Substitutions in a nanobody against an Amycolatopsis DUF3558 protein

The target is a DUF3558 domain-containing protein from Amycolatopsis: MDPCSLLDPADRSTAGLNVLGVAKEINGARACDWTVPATFGVTITVDERNGLADLEVARKTATKTKVGGRDALKVADKKAADGTCAVLLGMGEKASVQIDVSNTNFTDTPLACERAVTVAGLAEPKLP

The starting binder is a nanobody, numbered sequentially along its chain: EVQLVESGGGLVQPGGSLRLSCAASGRTSGVFLMGWYRQAPGKGRELVAGINGFGTLIGYADSVKGRFTISRDNAKNTLYLQMNSLRPEDTAVYYCAFRFSYARPKGGPPSEYWGQGTLVTVSS

The two are predicted to dock like this:
């Protein structure tokens, strides 16, 4: 699955990502990075080998949630308050998608989480 | 596994400069956030400067803007903090940290790594 295809042009406009995605590879998994200069960045990573139950998350920063009825985890370090947040989407029992957001100046963690949830909501309908 | 070793701390007069280095060993592909943090005696740890894994976002605490510069040398796998115009309030133990992701396969390596710290003392 191509992570760059998970946000179509309308999705990118909705998410404030009026930039081209750059294909990347992270630890053998395909990923896509969108960076809006001086504003924020989003990375979507598709893990075709590990479902949510196969993942380990930081205990003090994870919250169970739903995105479009799909099991999800929202992960941030509220104490560090470093303007980063992730949403993990289940993709069956054996695969998952991770959306990571980083704000400029690494501030405003609530905004990073809001952005991560928005992107997850836009990407989720494209997942099997 | 990743190991982080800070160096470059020391005693310096106000107005002086120091360059901290954070040498990373092991695989650092997939790092999502690299940063310098500091902790003064009796205080909590604070982010001083950060750079994301692709080098496309850089940020600084307000107290150090214009004086400190974070940079990365990918060939040497090293993160730097150039500290200029040092002040007594910059006295702290400085730590580097590499964060890979909040979600790693169970039984896999930790999602974040910290160095043991390097002391910076700014005093006349």
């Amino acid at each position: 699955m191509d992570p760059c295809s998970l946000l179509d042009p309308a999705d990118r406009s909705t998410a404030g990502l009026n930039v081209l995605g750059v294909a990347k590879e992270i630890n053998g998994a395909r990923a896509c990075d969108w960076t809006v200069p001086a504003t924020f960045g989003v990375t979507i990573t598709v893990d075709e080998r590990n479902g949510l139950a196969d993942l380990e998350v930081a205990r003090k920063t994870a919250t169970k949630t739903k995105v479009g009825g799909r099991d999800a985890l929202k992960v941030a370090d509220k104490k560090a308050a470093d303007g980063t947040c992730a949403v993990l989407l289940g993709m069956g029992e054996k695969a998952s998608v991770q959306i990571d957001v980083s704000n400029t100046n690494f501030t405003d963690t609530p905004l990073a989480c809001e952005r991560a949830v928005t992107v997850a909501g836009l990407a989720e309908p494209k997942l099997p | 596994e990743v190991q982080l070793v800070e160096s470059g701390g020391g005693l310096v007069q106000p107005g002086g400069s120091l360059r901290l280095s954070c040498a990373a060993s092991g695989r650092t592909s997939g790092v999502f956030l690299m940063g310098w943090y500091r902790q003064a005696p009796g205080k909590g740890r604070e982010l001083v400067a950060g750079i994301n894994g692709f080098g496309t976002l850089i940020g600084y605490a307000d107290s150090v803007k214009g004086r400190f510069t974070i940079s990365r040398d990918n060939a040497k796998n090293t993160l730097y903090l150039q500290m200029n115009s040092l002040r007594p309030e910059d006295t702290a133990v400085y730590y580097c940290a590499f964060r890979f992701s909040y979600a790693r396969p169970k039984g896999g390596p930790p999602s974040e790594y910290w160095g043991q710290g390097t002391l910076v003392t700014v005093s006349s």

Every structure here, and every gain, loss or tie in binding, is a computed estimate rather than a measurement.

Would you agree that the mutant with lysine in place of Arg99, in the binder's CDR3, binds better than the starting design? The prediction disagrees, rating them about equal. Arginine forms a salt bridge with target Asp82, which lysine only grazes. Keeping a positive charge nearby may be enough. Arg99 stays.

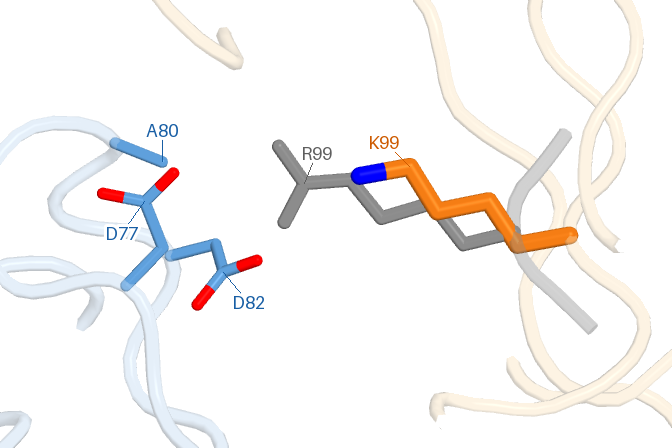
Lysine (orange) in place of binder Arg99 (gray), with target Asp77, Ala80 and Asp82 in blue. Throughout, dashed lines are the polar contacts of just the one model drawn; the description keeps to bonds found in a majority of the models.

If a mutant with phenylalanine in place of Pro105 in CDR3 were built, would it beat the starting design? Probably not; it is predicted to fall short. Proline rests against target Asn50. The mutant cannot be placed reliably on the target, so there are no new contacts to explain the loss. Pro105 stays.

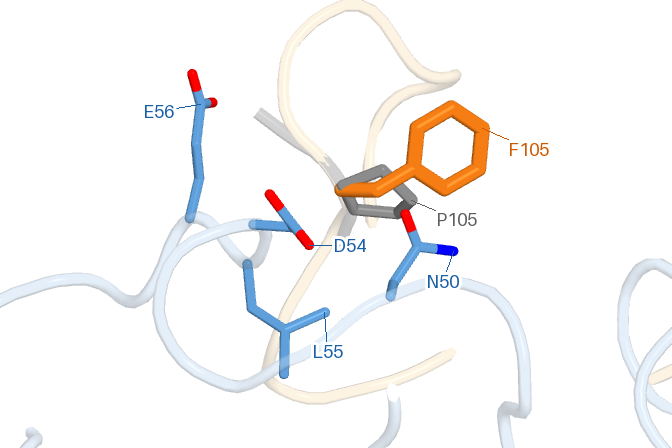
Phenylalanine in place of binder Pro105, with target Asn50, Asp54, Leu55 and Glu56.

Should histidine in place of Tyr102 in CDR3 go into affinity maturation? Yes; it is predicted to boost binding. Tyrosine lies against target Val75 and Ala86 and hydrogen-bonds to Thr84. Histidine keeps that bond, sits against target Thr84, Cys85, Ala86 and Asp100, and adds a hydrogen bond to Asp100 and backbone hydrogen bonds with Gln98 and Asp100. The smaller ring may fit this site more easily. Elsewhere, binder Asn52 takes over from Thr56 in bonding to target Thr35. This mutant becomes the best design so far.

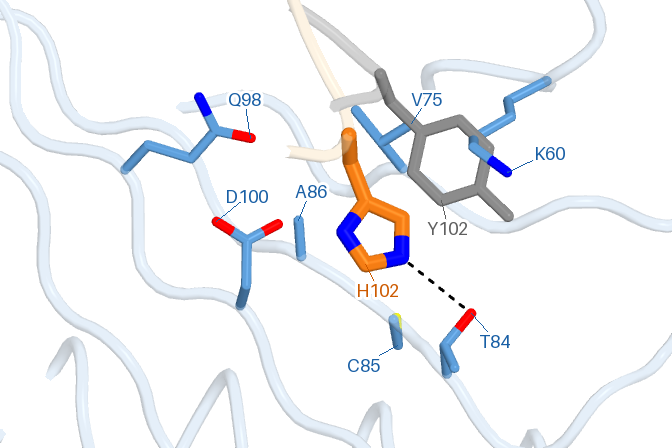
Histidine in place of binder Tyr102, with target residues including Val75, Thr84, Ala86, Gln98 and Asp100.

Would histidine in place of Arg27 in CDR1 compromise the binder's hold? That is unlikely; the modelled hold stays about the same. Arginine's salt bridge with target Glu25 disappears, and histidine finds no lasting partner, which suggests that this charge pair contributes little. Arg27 is kept.

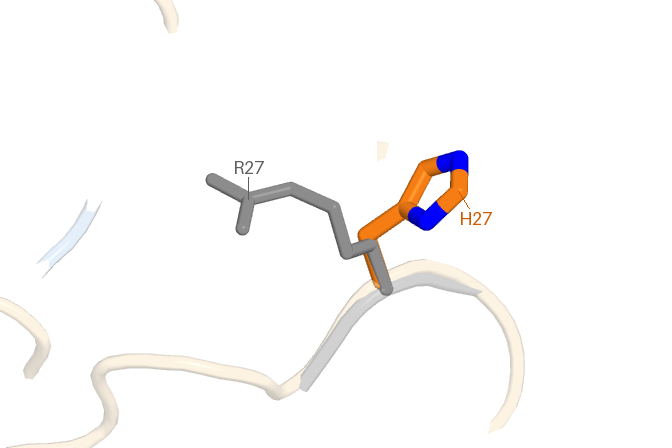
Histidine in place of binder Arg27, with the old binder laid onto the new pose and no target residue near enough to draw.

Would tyrosine in place of Arg104 in CDR3 help or hurt the interaction? Neither, really, in the prediction. Tyrosine gives up the salt bridge with target Glu56 but still leans on that residue and also reaches target Ala58. The backbone-to-backbone hydrogen bond with Glu56 survives, and may matter more than the charge. The substitution is set aside.

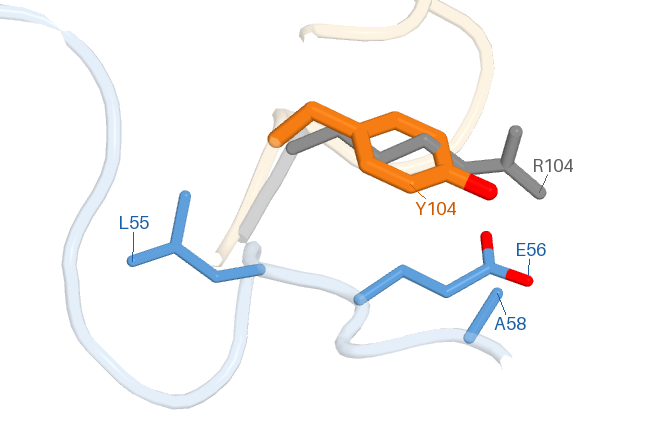
Tyrosine in place of binder Arg104, with target Leu55, Glu56 and Ala58.

Does histidine in place of Arg104 reduce the binder's affinity? No, it leaves the predicted affinity much as it is. Histidine replaces the salt bridge to target Glu56 with a hydrogen bond, keeping both the packing and the backbone bond. A polar ring seems to serve as well as arginine here, and the best design so far is unchanged.

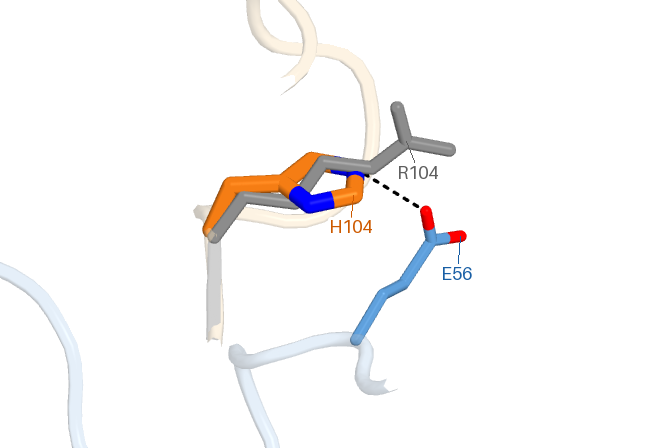
Histidine in place of binder Arg104, with target Glu56.

Would you agree that phenylalanine in place of His102 makes a better binder than the best design so far? The prediction says otherwise: it binds worse. Phenylalanine touches target Lys60 and Val75 as well as Thr84, Cys85, Ala86 and Asp100, but makes none of histidine's hydrogen bonds. A larger, rigid ring with no polar group may suit this partly polar site poorly, however much it touches. His102 stays.

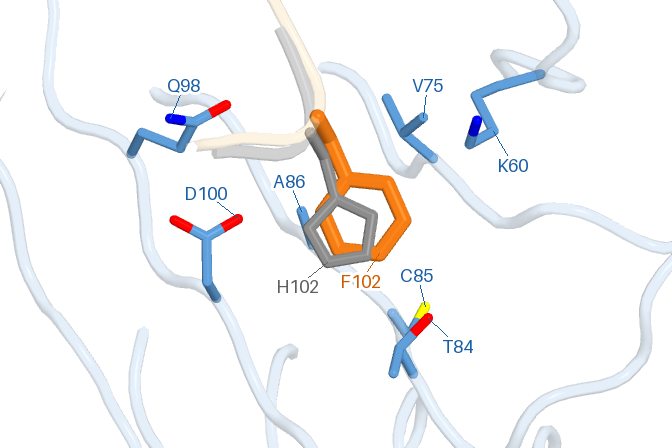
Phenylalanine in place of binder His102, with target residues including Lys60, Val75, Thr84 and Asp100.

Assuming the mutant with valine in place of Arg104 were built, would it beat the best design so far? Probably not; they are computed to be even. Valine loses the salt bridge and the packing with target Glu56, leaving only the bond between backbones. Tyrosine, histidine and valine all preserve that bond and all tie with arginine, so this binder position appears to work through its main chain. Arg104 remains.

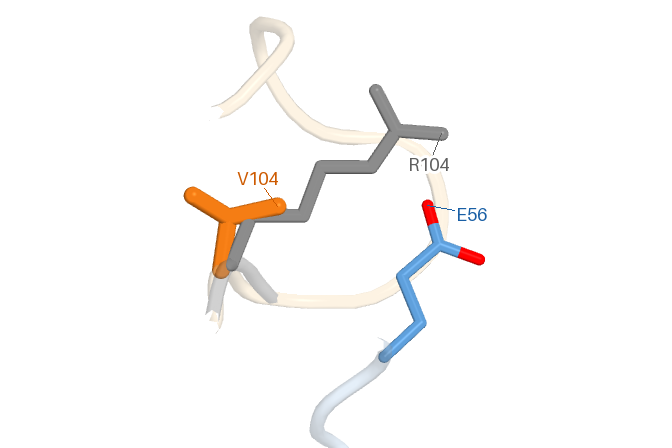
Valine in place of binder Arg104, with target Glu56.

Should serine in place of Pro105 in CDR3 be taken into affinity maturation? No; it is expected to undermine binding. In the best design so far, proline nestles against target Asn50 and Leu55, whereas serine only brushes those two and Asp54. Binder Arg99 also comes close to the like charge of target Arg59. With phenylalanine failing too, proline's compact ring probably supplies both a snug fit and a useful restraint on the loop. Proline is retained.

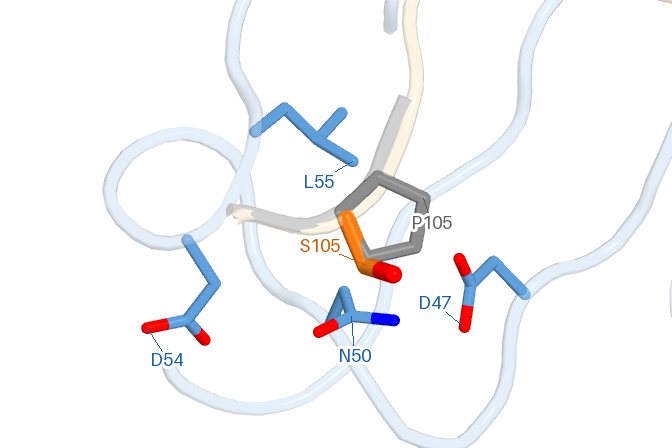
Serine in place of binder Pro105, with target Asp47, Asn50, Asp54 and Leu55.

Is alanine in place of Arg99 likely to compromise the binder's hold? Yes, the predicted hold weakens. Arginine here has a salt bridge with target Asp82 and a hydrogen bond to Thr84, though it lies near the positive charge of target Lys60. Alanine makes no persistent contact. Since lysine is tolerated, a long, positive side chain near Asp82 seems to be what counts. Arg99 stays.

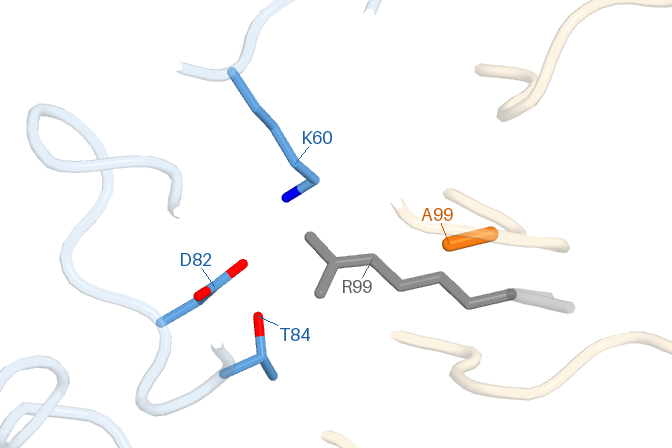
Alanine in place of binder Arg99, with target Lys60, Asp82 and Thr84.

Would valine in place of Leu33 in CDR1 help or hurt? Neither, according to the model. Leucine just skims target Thr84, while valine settles against target Phe106, and binder Phe32 picks up target Thr43, Val101 and Ser102. Meanwhile, binder Asn52 loses its bond to target Thr35, and binder Trp114 leaves target Arg59. The gains and losses may cancel. Leu33 is kept.

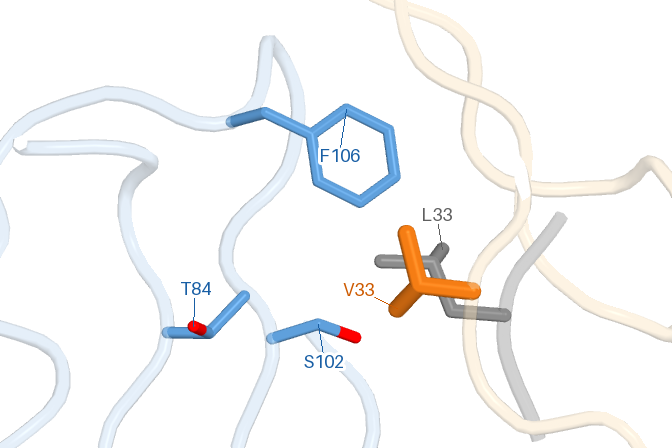
Valine in place of binder Leu33, with target Thr84, Ser102 and Phe106.

Does tryptophan in place of Lys106 in CDR3 reduce affinity? Yes, the computed affinity falls. Both residues hydrogen-bond to the target backbone at Ala53 and Asp54 and lie against Asp54 and Glu56. Tryptophan, however, loses lysine's contact with target Leu55, and neighbouring binder Pro105 loses its own. A slender, flexible side chain may let the loop sit closer than a bulky ring does. Lys106 stays.

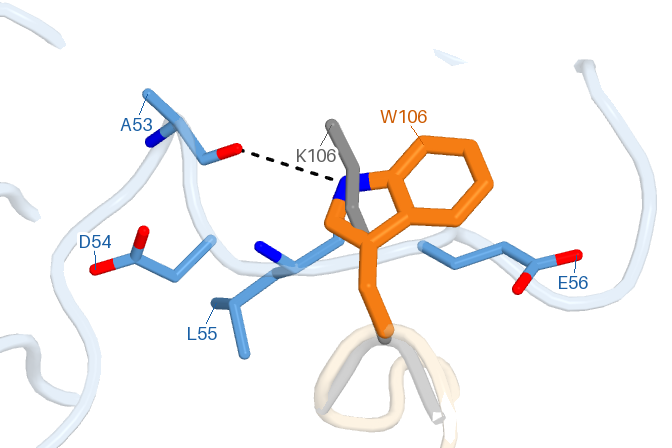
Tryptophan in place of binder Lys106, with target Ala53, Asp54, Leu55 and Glu56.

Would you agree that tyrosine in place of Glu112 in CDR3 improves on the best design so far? The prediction agrees, and by a large margin. Glutamate forms a salt bridge with target Arg59, while tyrosine makes only glancing contact with target Asp77, Ala80 and Asp82. Elsewhere, binder Leu33 meets target Asp82, binder Tyr37 hydrogen-bonds to the backbone of target Ala80, and binder Phe54 trades target Val22 for Ile26. Removing a negative charge may ease the approach to this acidic patch, since tyrosine's own contacts hardly explain the gain. The best design so far now carries His102 and Tyr112.

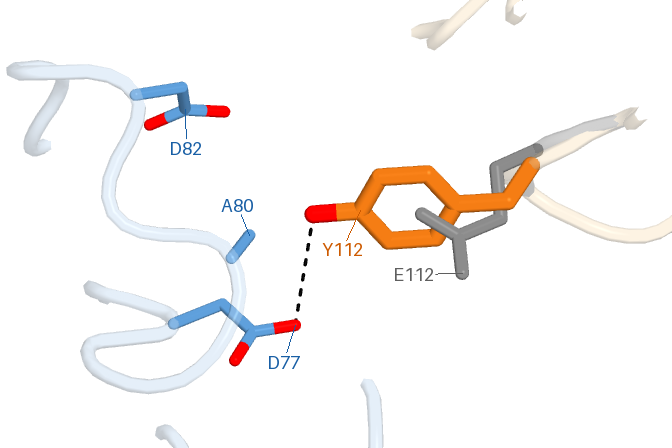
Tyrosine in place of binder Glu112, with target Asp77, Ala80 and Asp82 and the old binder laid onto the new pose.

Would aspartate in place of Phe32 in CDR1 loosen the binder's hold? Probably not; the modelled hold is about the same. Phenylalanine lies against target Asp100, and aspartate puts a second negative charge beside it. Like charges normally repel, so the contacts do not explain this tolerance. Phe32 is kept.

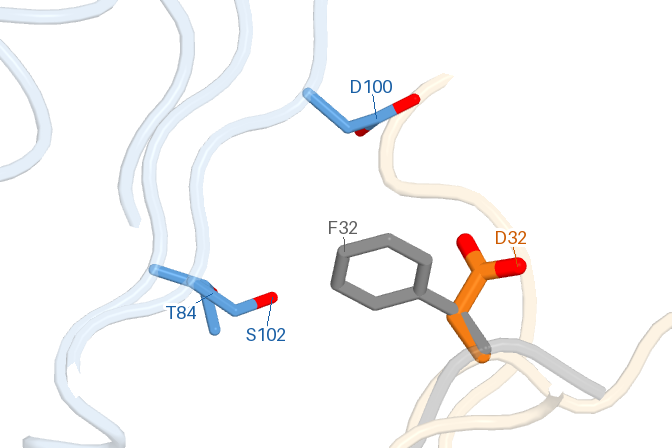
Aspartate in place of binder Phe32, with target Thr84, Asp100 and Ser102.

Would tyrosine in place of Gly59 in CDR2 help or hurt the interaction? It is predicted to hurt badly. Glycine scarcely reaches target Thr104 and Phe106, and tyrosine presses against both. Yet the binder's framework loses the bond from Tyr37 to target Ala80 and the contact of Leu47 with target Asp82. The added bulk may prop that face of the binder away from the target. Gly59 stays.

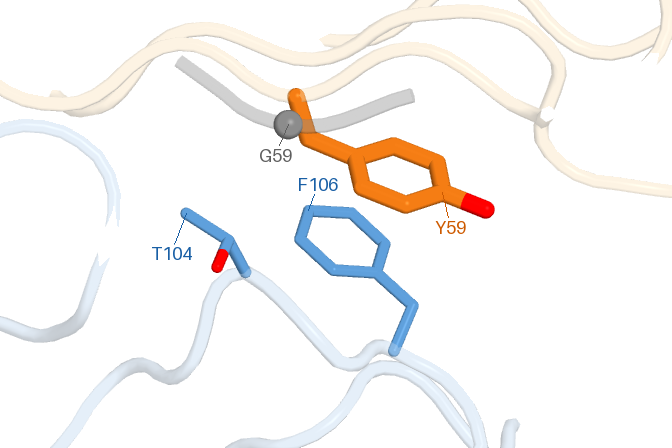
Tyrosine in place of binder Gly59, with target Thr104 and Phe106.

Does isoleucine in place of Thr56 in CDR2 reduce affinity? Yes, the predicted affinity drops sharply. Isoleucine still touches target Thr35 but has no hydroxyl to hydrogen-bond with it. Binder Phe54 also slips off target Lys24 and Ile26 toward Thr35, and binder Tyr37 loses its bond to target Ala80. A small polar residue probably helps seat CDR2 on these target strands. Thr56 is retained.

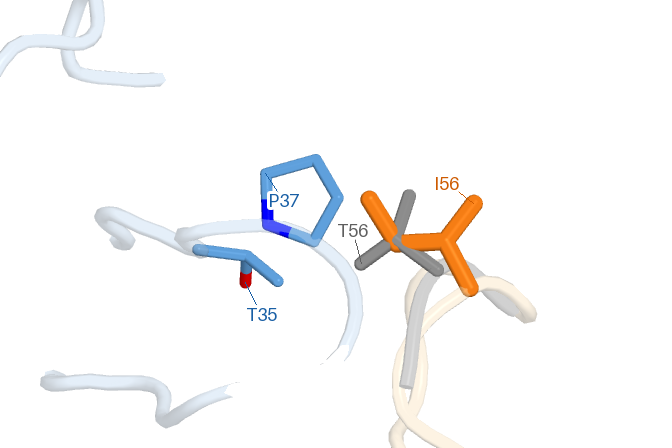
Isoleucine in place of binder Thr56, with target Thr35 and Pro37 and the old binder laid onto the new pose.

If the mutant with leucine in place of His102 were built, would it beat the best design so far? Most likely, yes; its predicted binding is better. With Tyr112 in the binder, histidine lies against target Val75 and Ala86 and hydrogen-bonds to Thr84. Leucine gives up that bond and packs against target Val75 and Ala76, so a hydrogen bond is evidently not required here. A moderately sized, flexible side chain may fit these nonpolar residues better than a ring does. Leu102 is carried forward with Tyr112.

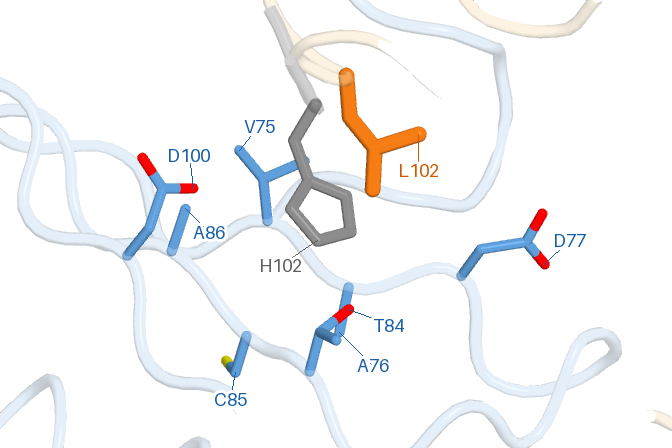
Leucine in place of binder His102, with target residues including Val75, Ala76, Thr84 and Ala86.

Should serine in place of Leu33 in CDR1 go into affinity maturation? It is optional; computed binding seems unaffected. Leucine now rests on target Asp82, whereas serine has no stable partner. Binder Thr56 gains a hydrogen bond to target Asp33, and binder Lys106 stops packing against target Glu56. With valine also tolerated, this position seems to contribute little. Leu33 stays.

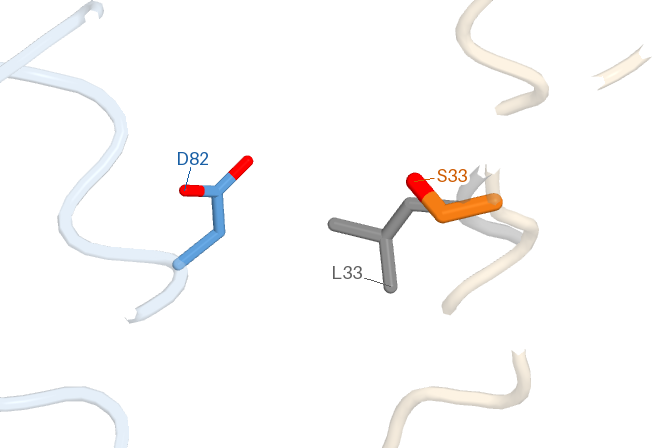
Serine in place of binder Leu33, with target Asp82.

The best design overall has leucine in place of Tyr102 and tyrosine in place of Glu112. It is predicted to bind far better than the starting design, with a confidently modelled interface, and its sequence is: EVQLVESGGGLVQPGGSLRLSCAASGRTSGVFLMGWYRQAPGKGRELVAGINGFGTLIGYADSVKGRFTISRDNAKNTLYLQMNSLRPEDTAVYYCAFRFSLARPKGGPPSYYWGQGTLVTVSS

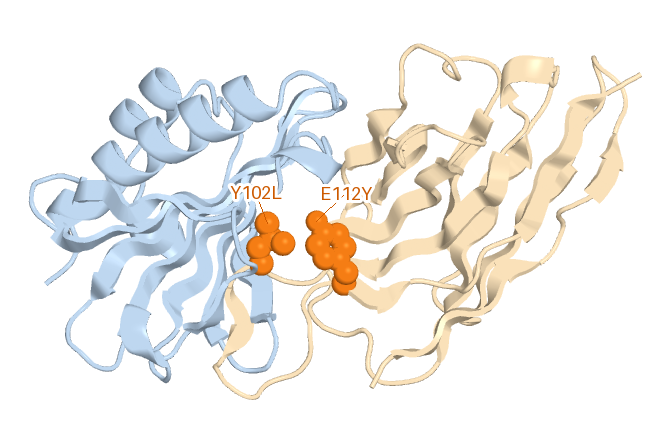
The whole final complex, with the target pale blue, the binder pale orange and the substituted Leu102 and Tyr112 side chains as orange spheres.

For this target, the predictions favor a medium-sized side chain at binder position 102, preferably leucine against target Val75 and Ala76, over the larger tyrosine or phenylalanine. At binder position 112 they strongly favor tyrosine over glutamate, and in the final model that tyrosine hydrogen-bonds to target Asp77. Elsewhere in CDR3 they favor a long, positive residue at 99 facing target Asp82, proline at 105, and lysine at 106 along target Ala53 to Glu56. In CDR2 they favor threonine at 56, bonded to target Thr35, and glycine at 59, beside target Thr104 and Phe106.

Binder positions 27, 32, 33 and 104 tolerate the substitutions tried, with 104 apparently relying on its backbone. The predictions warn most strongly against a bulky ring at binder position 59 and a nonpolar replacement at 56, and also against shortening 99 to alanine, replacing the proline at 105, or putting tryptophan at 106.